Designing a minibinder against a DUF4367 domain-containing protein from Armatimonas

The surface covered by the binder was a face of beta strands, where nonpolar and aromatic side chains lay bordered by loops rich in arginine and histidine. It belonged to a DUF4367 domain-containing protein from Armatimonas, and a 74-residue minibinder laid two helices across it. Every structure here was computed, and every verdict on binding is a prediction from a modelled interface, not a measurement.

Target sequence: MRASWGAALCLSLGAAGSLPVAAQTATKAPPATKRGTHAISIAAKLGLPERVGAWRLVRHVPGEHAHFLYANQQRTFSLFVTETKNNRPLKPQTGWKPTVLGQGTSAFLHQDSRHSERNAIAFKSQTQRRMVVGRLTGLELVEIAKQLN

Starting binder: DDDDKFSRLLNILQSLIDYLYRYGNNGGLAALIQALVEILFGDDDDDDDDDDDEKIAERADEIRKSYLQALKNL

A model of the two together, with the target as the first chain:
Amino acid sequence: MRASWGAALCLSLGAAGSLPVAAQTATKAPPATKRGTHAISIAAKLGLPERVGAWRLVRHVPGEHAHFLYANQQRTFSLFVTETKNNRPLKPQTGWKPTVLGQGTSAFLHQDSRHSERNAIAFKSQTQRRMVVGRLTGLELVEIAKQLN
Amino acid sequence: DDDDKFSRLLNILQSLIDYLYRYGNNGGLAALIQALVEILFGDDDDDDDDDDDEKIAERADEIRKSYLQALKNL
């Protein structure tokens, strides 16, 4: 029976190379939980992905501004989603600066010149008003928003 | 000045989210996060004065300070 020898080698070899990294990743990233699985289901109904690059959806908190928490090995970001029935564009508060996400999507970025990790980006995607908040640079926030757009 | 106000609100919001992520939600925490997001992200149809926003920011900062103080006492 030819498959038993090859199958055992593939499983063993595939696991061995990842053990030290997986252990470090497990200690820095939250494990998959019932909250994470539930959050993925809720996010899918809103057209939100389970992952944005290396960031994984780990929690949903209900509310008028539905809160989706994403995490990677070191950091988190939060996405707040508000469903709206109107087609009005975002109306920026003072201090938000316009930026472009592509495909004609207008976005507004707030950056703090003195605190480089106190930033946010807001944009509208179809019927949703979205804000991404995290201890991230403006460039990181724009990239996340482009992937969420 | 507006940059300082917004930066302060974001820092408070981030701190409350960090708490929620690490220790889970308590009933007041999620509601306070929602209030801060309404200030930062809310629809401009009902343009209330800045006094309401400042009161919410002060309450959020007081809760953040109380949380940090409780951690020091442990």
């Amino acid at each position: 029976m030819r498959a038993s020898w090859g199958a055992a080698l593939c499983l063993s070899l595939g696991a061995a190379g990842s053990l030290p990294v997986a252990a470090q990743t497990a200690t820095k990233a939250p494990p998959a939980t019932k909250r994470g699985t539930h959050a993925i289901s809720i996010a899918a109904k809103l057209g939100l992905p389970e992952r944005v690059g290396a960031w994984r959806l780990v929690r949903h908190v209900p509310g008028e501004h539905a809160h989706f928490l994403y995490a990677n090995q070191q950091r988190t970001f939060s996405l707040f989603v508000t469903e709206t029935k109107n087609n009005r564009p975002l109306k920026p508060q003072t201090g938000w600066k316009p930026t472009v996400l592509g495909q004609g999507t207008s976005a507004f970025l707030h950056q703090d010149s003195r605190h480089s990790e106190r930033n946010a980006i807001a944009f509208k995607s179809q019927t949703q008003r979205r804000m991404v908040v995290g201890r991230l640079t403006g460039l990181e926030l724009v990239e996340i928003a482009k992937q969420l757009n | 000045d507006d940059d300082d106000k917004f930066s302060r609100l974001l820092n408070i919001l981030q701190s409350l989210i960090d708490y929620l992520y690490r220790y889970g939600n308590n009933g007041g925490l999620a509601a306070l996060i929602q209030a801060l997001v309404e200030i930062l992200f809310g629809d401009d149809d009902d343009d209330d004065d800045d006094d309401d926003d400042e009161k919410i920011a002060e309450r959020a900062d007081e809760i953040r300070k109380s949380y940090l103080q409780a951690l020091k006492n442990l």

Each trial mutated the binder and was compared with the baseline, the best design up to that point.

Trial 1. With Q14W and Q34H together, predicted affinity fell sharply. Binder Gln14, in the first helix, had hydrogen-bonded to the backbone of target Gly134, and binder Gln34, in the second, to the backbone of target Glu64 and His65. The variant could not be placed with confidence. Rigid rings may be poor substitutes for flexible amides reaching toward a backbone, though neither mutation was tested alone.

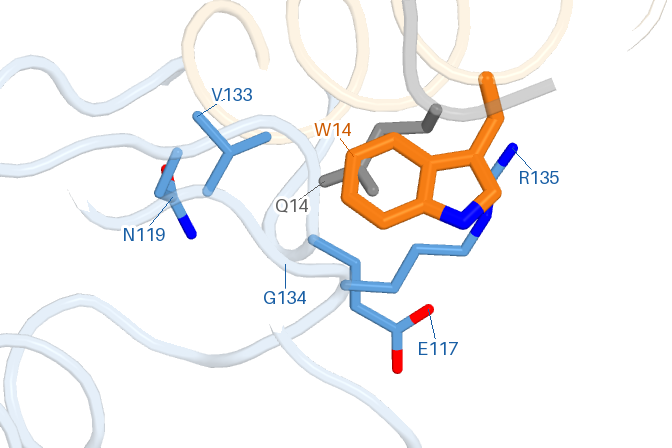
Q14W near target Val133, Gly134 and Arg135, with the old side chain gray, the new one orange and target residues blue. These views use one predicted model apiece and draw its polar contacts as dashes; the text follows the consensus of the predictions, so the two can differ.

Trial 2. I17F paired with G24N ranked far lower. Binder Ile17 had rested against target His67 and Phe80, while Gly24, in a binder loop, only grazed target Arg59. No reliable binding arrangement emerged. Extra bulk at 17 or lost backbone freedom at 24 could have been responsible.

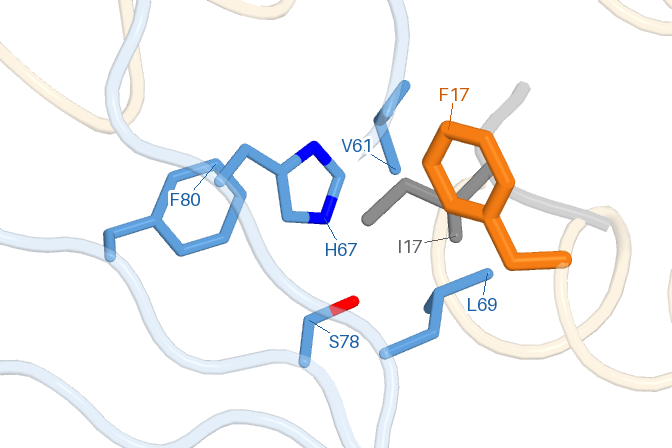
I17F among target His67, Leu69, Ser78 and Phe80.

Trial 3. D44L raised predicted affinity. Binder Asp44, at the end of the second helix, had formed a salt bridge with target Lys91. Leucine lay against target Gln93 and Trp96 instead, and hydrogen-bonded to Lys91 backbone to backbone. As the binder shifted, its Phe41 exchanged target Ala122 for Ala120 and Val133, and its Tyr21 reached target Ala71, although some packing elsewhere was lost. Covering a tryptophan with a nonpolar side chain was apparently worth more than the ion pair. This design became the baseline.

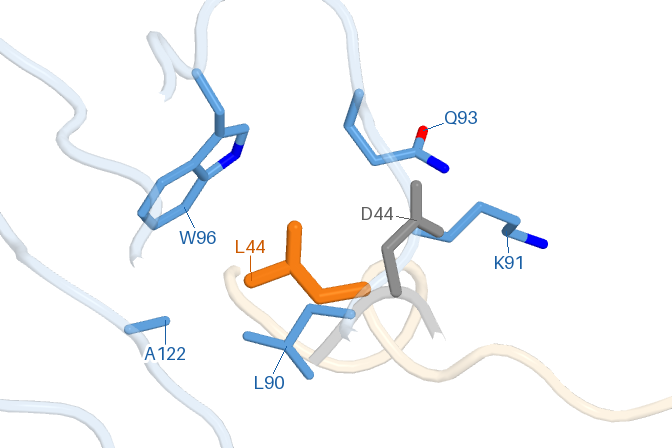
D44L beside target Leu90, Lys91, Gln93 and Trp96.

Trial 4. D45E left predicted affinity about level. In the loop after the second helix, binder Asp45 leaned on target Arg129 and formed a salt bridge with it. Glutamate did the same, suggesting that either acid could reach this flexible partner. The baseline kept aspartate.

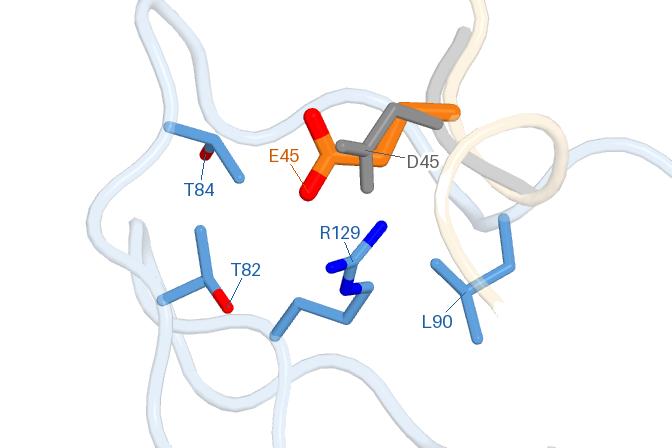
D45E with target Thr84, Leu90 and Arg129.

Trial 5. F41S sent predicted affinity steeply down. The ring of binder Phe41 had sat among target Trp96, Ala120, Met131 and Val133, with its backbone hydrogen-bonded to target Arg129. Serine made no lasting contact, and the binder moved. A small polar side chain presumably left this hydrophobic pocket unfilled.

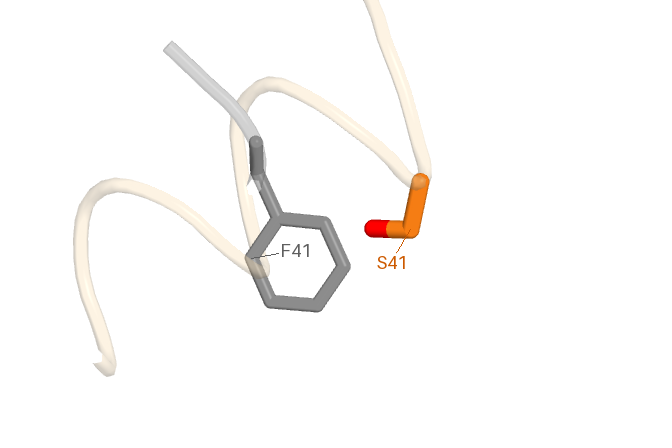
F41S, with no target residue near enough to be drawn.

Trial 6. The combination of F6H and I17F ranked lower. Binder Phe6 had touched target Trp96 and His110, but histidine kept only His110. Binder Phe17 retained target His67 and Phe80 and added Ser78 and Val133. The binder repositioned, gaining some packing elsewhere, while its Phe41 lost target Trp96 and Ala120. So a ring could fit at 17 in this design, but the cost could not be assigned to either mutation.

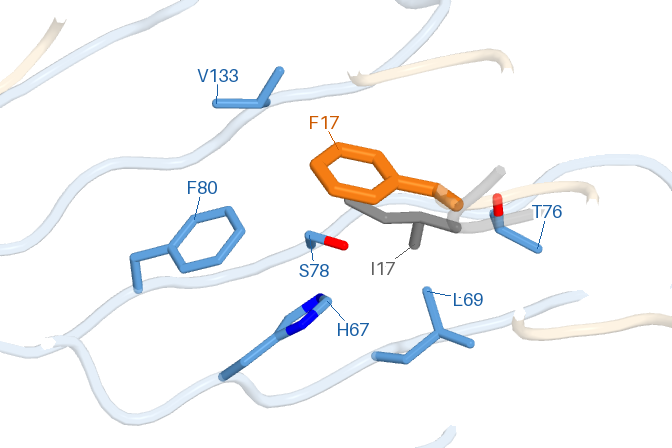
I17F with target His67, Ser78, Phe80 and Val133.

Trial 7. After L10Q, predicted affinity dropped a long way. Binder Leu10, in the first helix, had nestled against target Arg118, Asn119 and Val133, and the glutamine variant had no dependable modelled position. Despite those polar neighbours, the site seemed to need a nonpolar side chain, perhaps because an amide buried there would give up water without finding good partners.

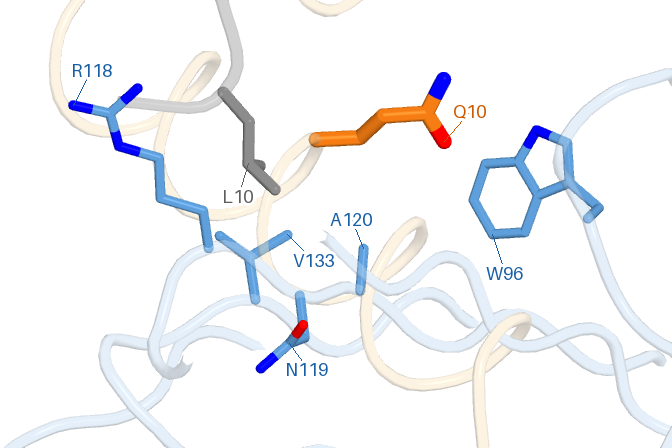
L10Q near target Arg118, Asn119, Ala120 and Val133.

Trial 8. F41K with L44A ranked far below the baseline. Binder Phe41 and Leu44 had both covered target Trp96, and without them the complex could not be modelled confidently. Lysine would bring a charge into the hydrophobic pocket, and alanine would offer little reach. Losing the ring might have been enough, judging from F41S, but the effects were not separated.

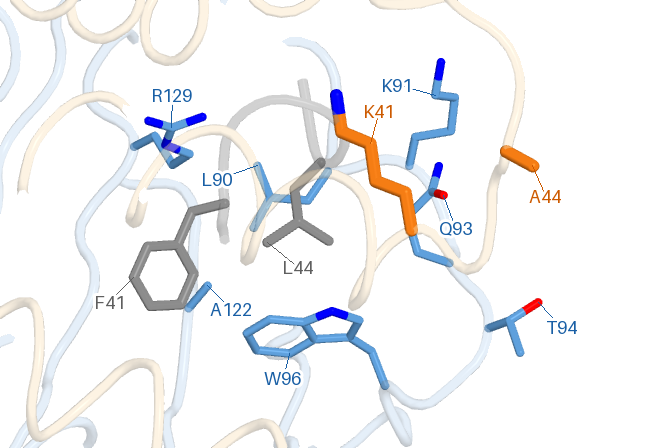
F41K and L44A near target Leu90, Gln93, Trp96 and Arg129.

Trial 9. Predicted affinity fell with V37L. Binder Val37, in the second helix, touched target His65 and Phe80, and so did leucine. However, the binder shifted, and its Phe41 left target Trp96 and Ala120 and picked up His65, while polar contacts near the binder's N-terminus were reshuffled. The longer side chain may have acted as a wedge, unseating the ring one helical turn away.

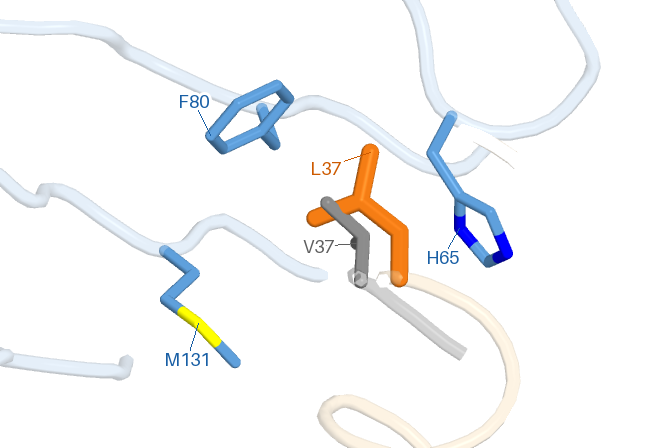
V37L against target His65, Phe80 and Met131.

Trial 10. F6L and Y21K, made together, lowered predicted affinity greatly. Binder Phe6 had met target Trp96 and His110, while binder Tyr21, at the far end of the same helix, lay over target Leu69, Ala71 and Thr76. The variant's placement was uncertain. Aromatic packing had been removed at both ends of the helix, and this trial could not tell which end mattered more.

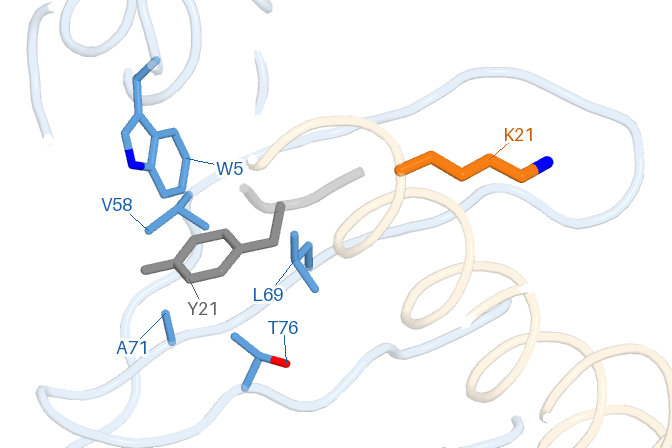
Y21K near target Val58, Leu69, Ala71 and Thr76.

Trial 11. The variant carrying N11P and V37K ranked much lower. Binder Asn11 had touched target Arg118 and hydrogen-bonded to Arg135, and binder Val37 had met target His65 and Phe80. No trustworthy complex was obtained. Proline tends to break a helix, and lysine would put a charge against a nonpolar ring, so either was a plausible cause.

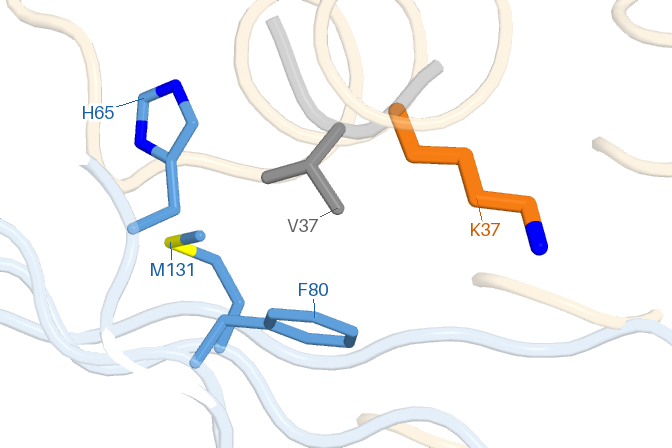
V37K beside target His65, Phe80 and Met131.

Trial 12. I17L made no real difference to the ranking. Binder residue 17 kept target Phe80 and traded His67 for Ser78 and Val133, while the binder shifted and its Leu10 lost Val133. The site appeared to accept either aliphatic shape, and the baseline retained isoleucine.

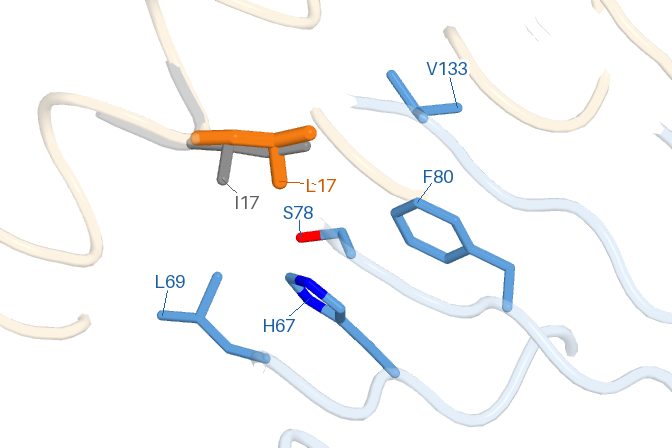
I17L with target His67, Ser78, Phe80 and Val133.

Trial 13. Predicted affinity held steady with D3S. Binder Asp3, at the start of the first helix, had only brushed target Gly95 and His110, and serine made no persistent contact. Although the binder moved, this peripheral charge seemed to contribute little. The mutation was not kept.

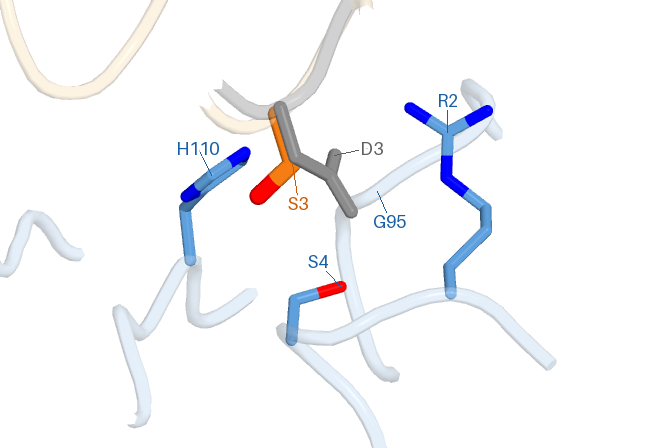
D3S near target Gly95 and His110.

Trial 14. F41Y brought a large fall in predicted affinity. Binder Tyr41 kept target Met131 but lost Trp96, Ala120 and Val133, instead touching His65 and hydrogen-bonding to the backbone of Phe80 and Arg129. The binder shifted, and its Asp4, Asn11 and Gln14 lost polar links to target Arg114, Arg135 and Gly134, respectively. The added hydroxyl probably could not be accommodated in the pocket, so even this close relative of phenylalanine settled elsewhere.

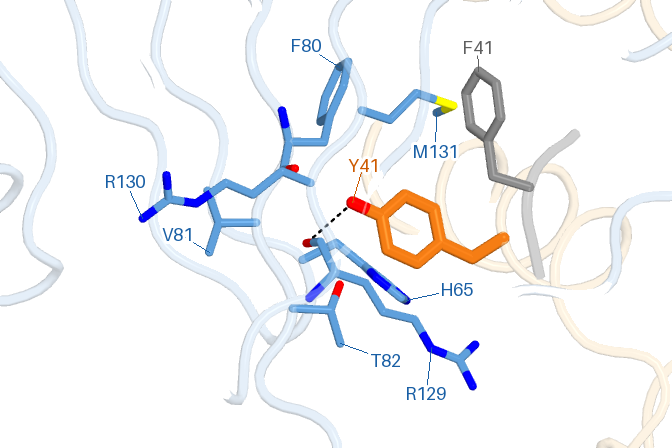
F41Y among target His65, Phe80, Arg129 and Met131.

Trial 15. Y21K on its own ranked far lower. With the ring of binder Tyr21 gone from target Leu69, Ala71 and Thr76, no convincing binding position was found. A charged, flexible side chain apparently suited this largely nonpolar patch poorly. This mutation alone could account for trial 10, leaving the effect of F6L unknown.

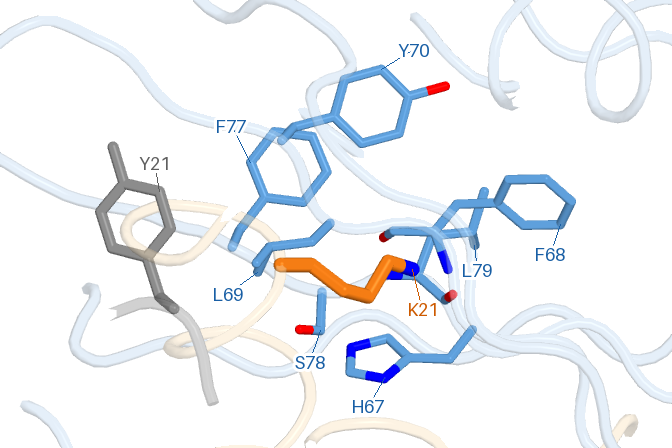
Y21K with target His67, Leu69 and Ser78.

Trial 16. When V37L was joined by L44S, predicted affinity declined. Binder Leu37 again touched target His65 and Phe80, but Ser44 held none of the contacts that Leu44 had made with target Lys91, Gln93 and Trp96. The binder shifted, and its Asp43 and Asp45 let go of target Gln93 and Arg129. Since V37L had already ranked lower alone, serine's share was unclear.

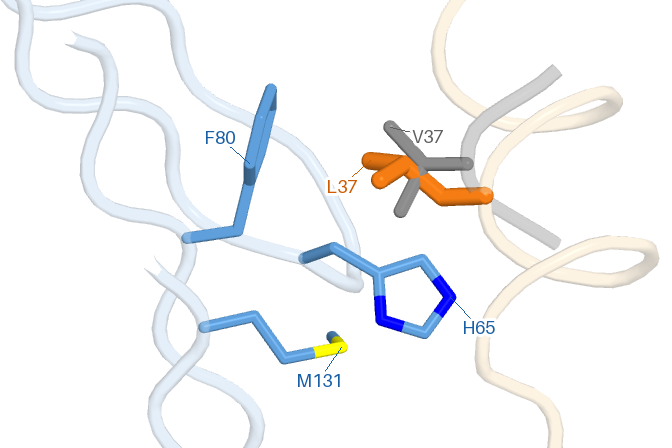
V37L next to target His65, Phe80 and Met131.

Trial 17. D3E plus I17V ranked about even with the baseline. Binder Glu3 found no regular partner, and the smaller Val17 kept target His67 but lost Phe80. Binder Lys5 gained contacts with target Cys10, Leu11 and Gly14. Valine seemed tolerable at 17, though gains and losses may have cancelled. The pair was not carried forward.

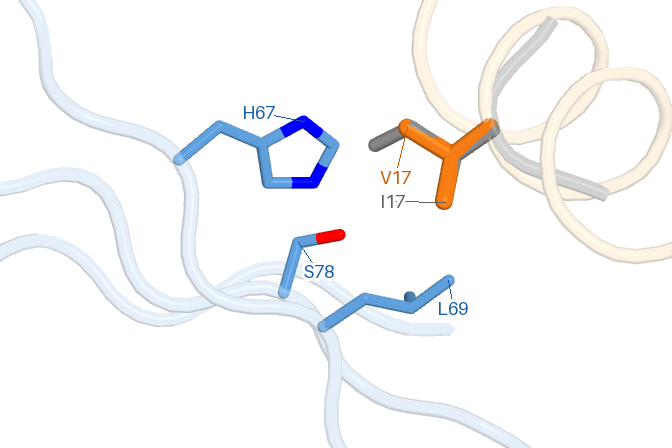
I17V near target His67, Leu69 and Ser78.

Trial 18. With D3E and L20Q, predicted affinity rose. Binder Glu3 again had no stable contact. Binder Leu20, late in the first helix, had lain against target Arg59 and Val61, whereas Gln20 showed only a hydrogen bond from its backbone to Arg59. Binder Phe41 also regained target Ala122. The earlier indifference at position 3 hinted at L20Q as the cause, but it was never isolated, and these modest contact changes did not clearly explain the gain. Both mutations entered the baseline.

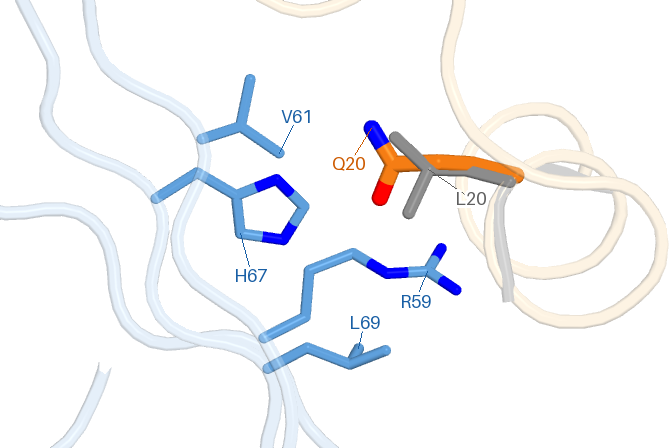
L20Q beside target Arg59, Val61, His67 and Leu69.

Trial 19. Y21I left predicted affinity essentially unchanged. Binder Ile21 kept target Leu69 and Thr76 but not Ala71, and as the binder shifted, its Asn25 lost target Val61. Set beside Y21K, this suggested that the patch needed nonpolar bulk more than an aromatic ring. Tyrosine stayed.

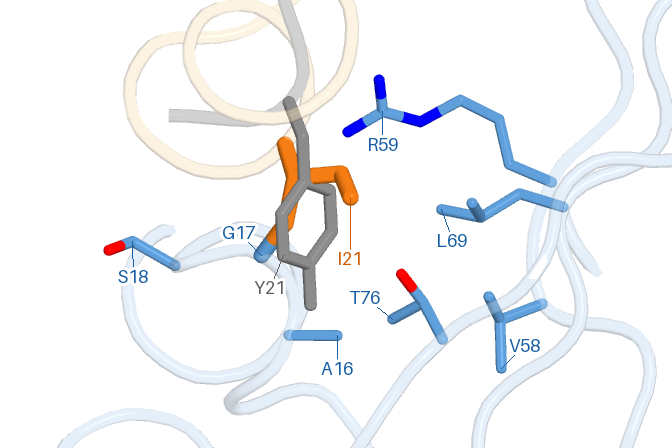
Y21I with target Val58, Arg59, Leu69 and Thr76.

The best design overall came from trial 18 and carried D3E, L20Q and D44L. It ranked far higher than the starting binder, and its interface was predicted with confidence.

Final binder: DDEDKFSRLLNILQSLIDYQYRYGNNGGLAALIQALVEILFGDLDDDDDDDDDEKIAERADEIRKSYLQALKNL

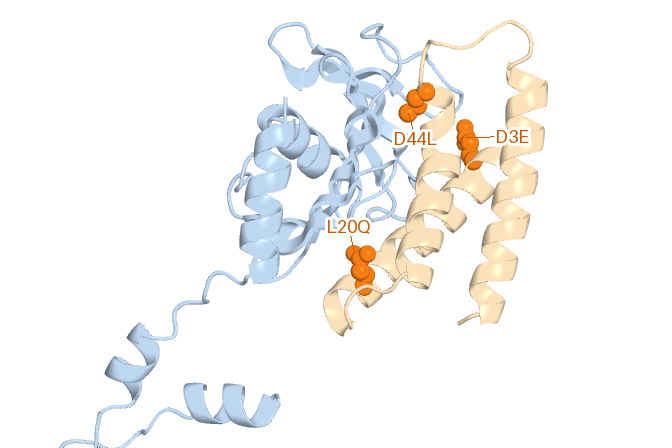
The final complex, with the target pale blue, the binder pale orange and side chains that differ from the start shown as orange spheres.

The predictions favored a binder built around a few nonpolar anchors. Position 41 called for phenylalanine, set among target Trp96, Ala120, Ala122, Met131 and Val133, and position 10 for leucine against target Arg118, Asn119 and Val133. Position 21 took tyrosine or isoleucine over target Leu69 and Thr76. Leucine was preferred to aspartate at 44, beside target Trp96, and valine to leucine at 37, against target His65 and Phe80. Position 17 accepted isoleucine or leucine, and perhaps valine.

Around that core, the favored design kept binder Phe6 on target Trp96, binder Gln14 and Gln34 bonded to the target's backbone, and acids facing the target's arginines, with either aspartate or glutamate serving at 45. Those at 6, 14 and 34 were only changed in pairs, so their individual worth remained uncertain. Glutamine at 20 was favored in company with glutamate at 3, a position that otherwise seemed permissive. What the predictions argued against most clearly was serine or tyrosine at 41, glutamine at 10, lysine at 21 and, less severely, the extra bulk of leucine at 37.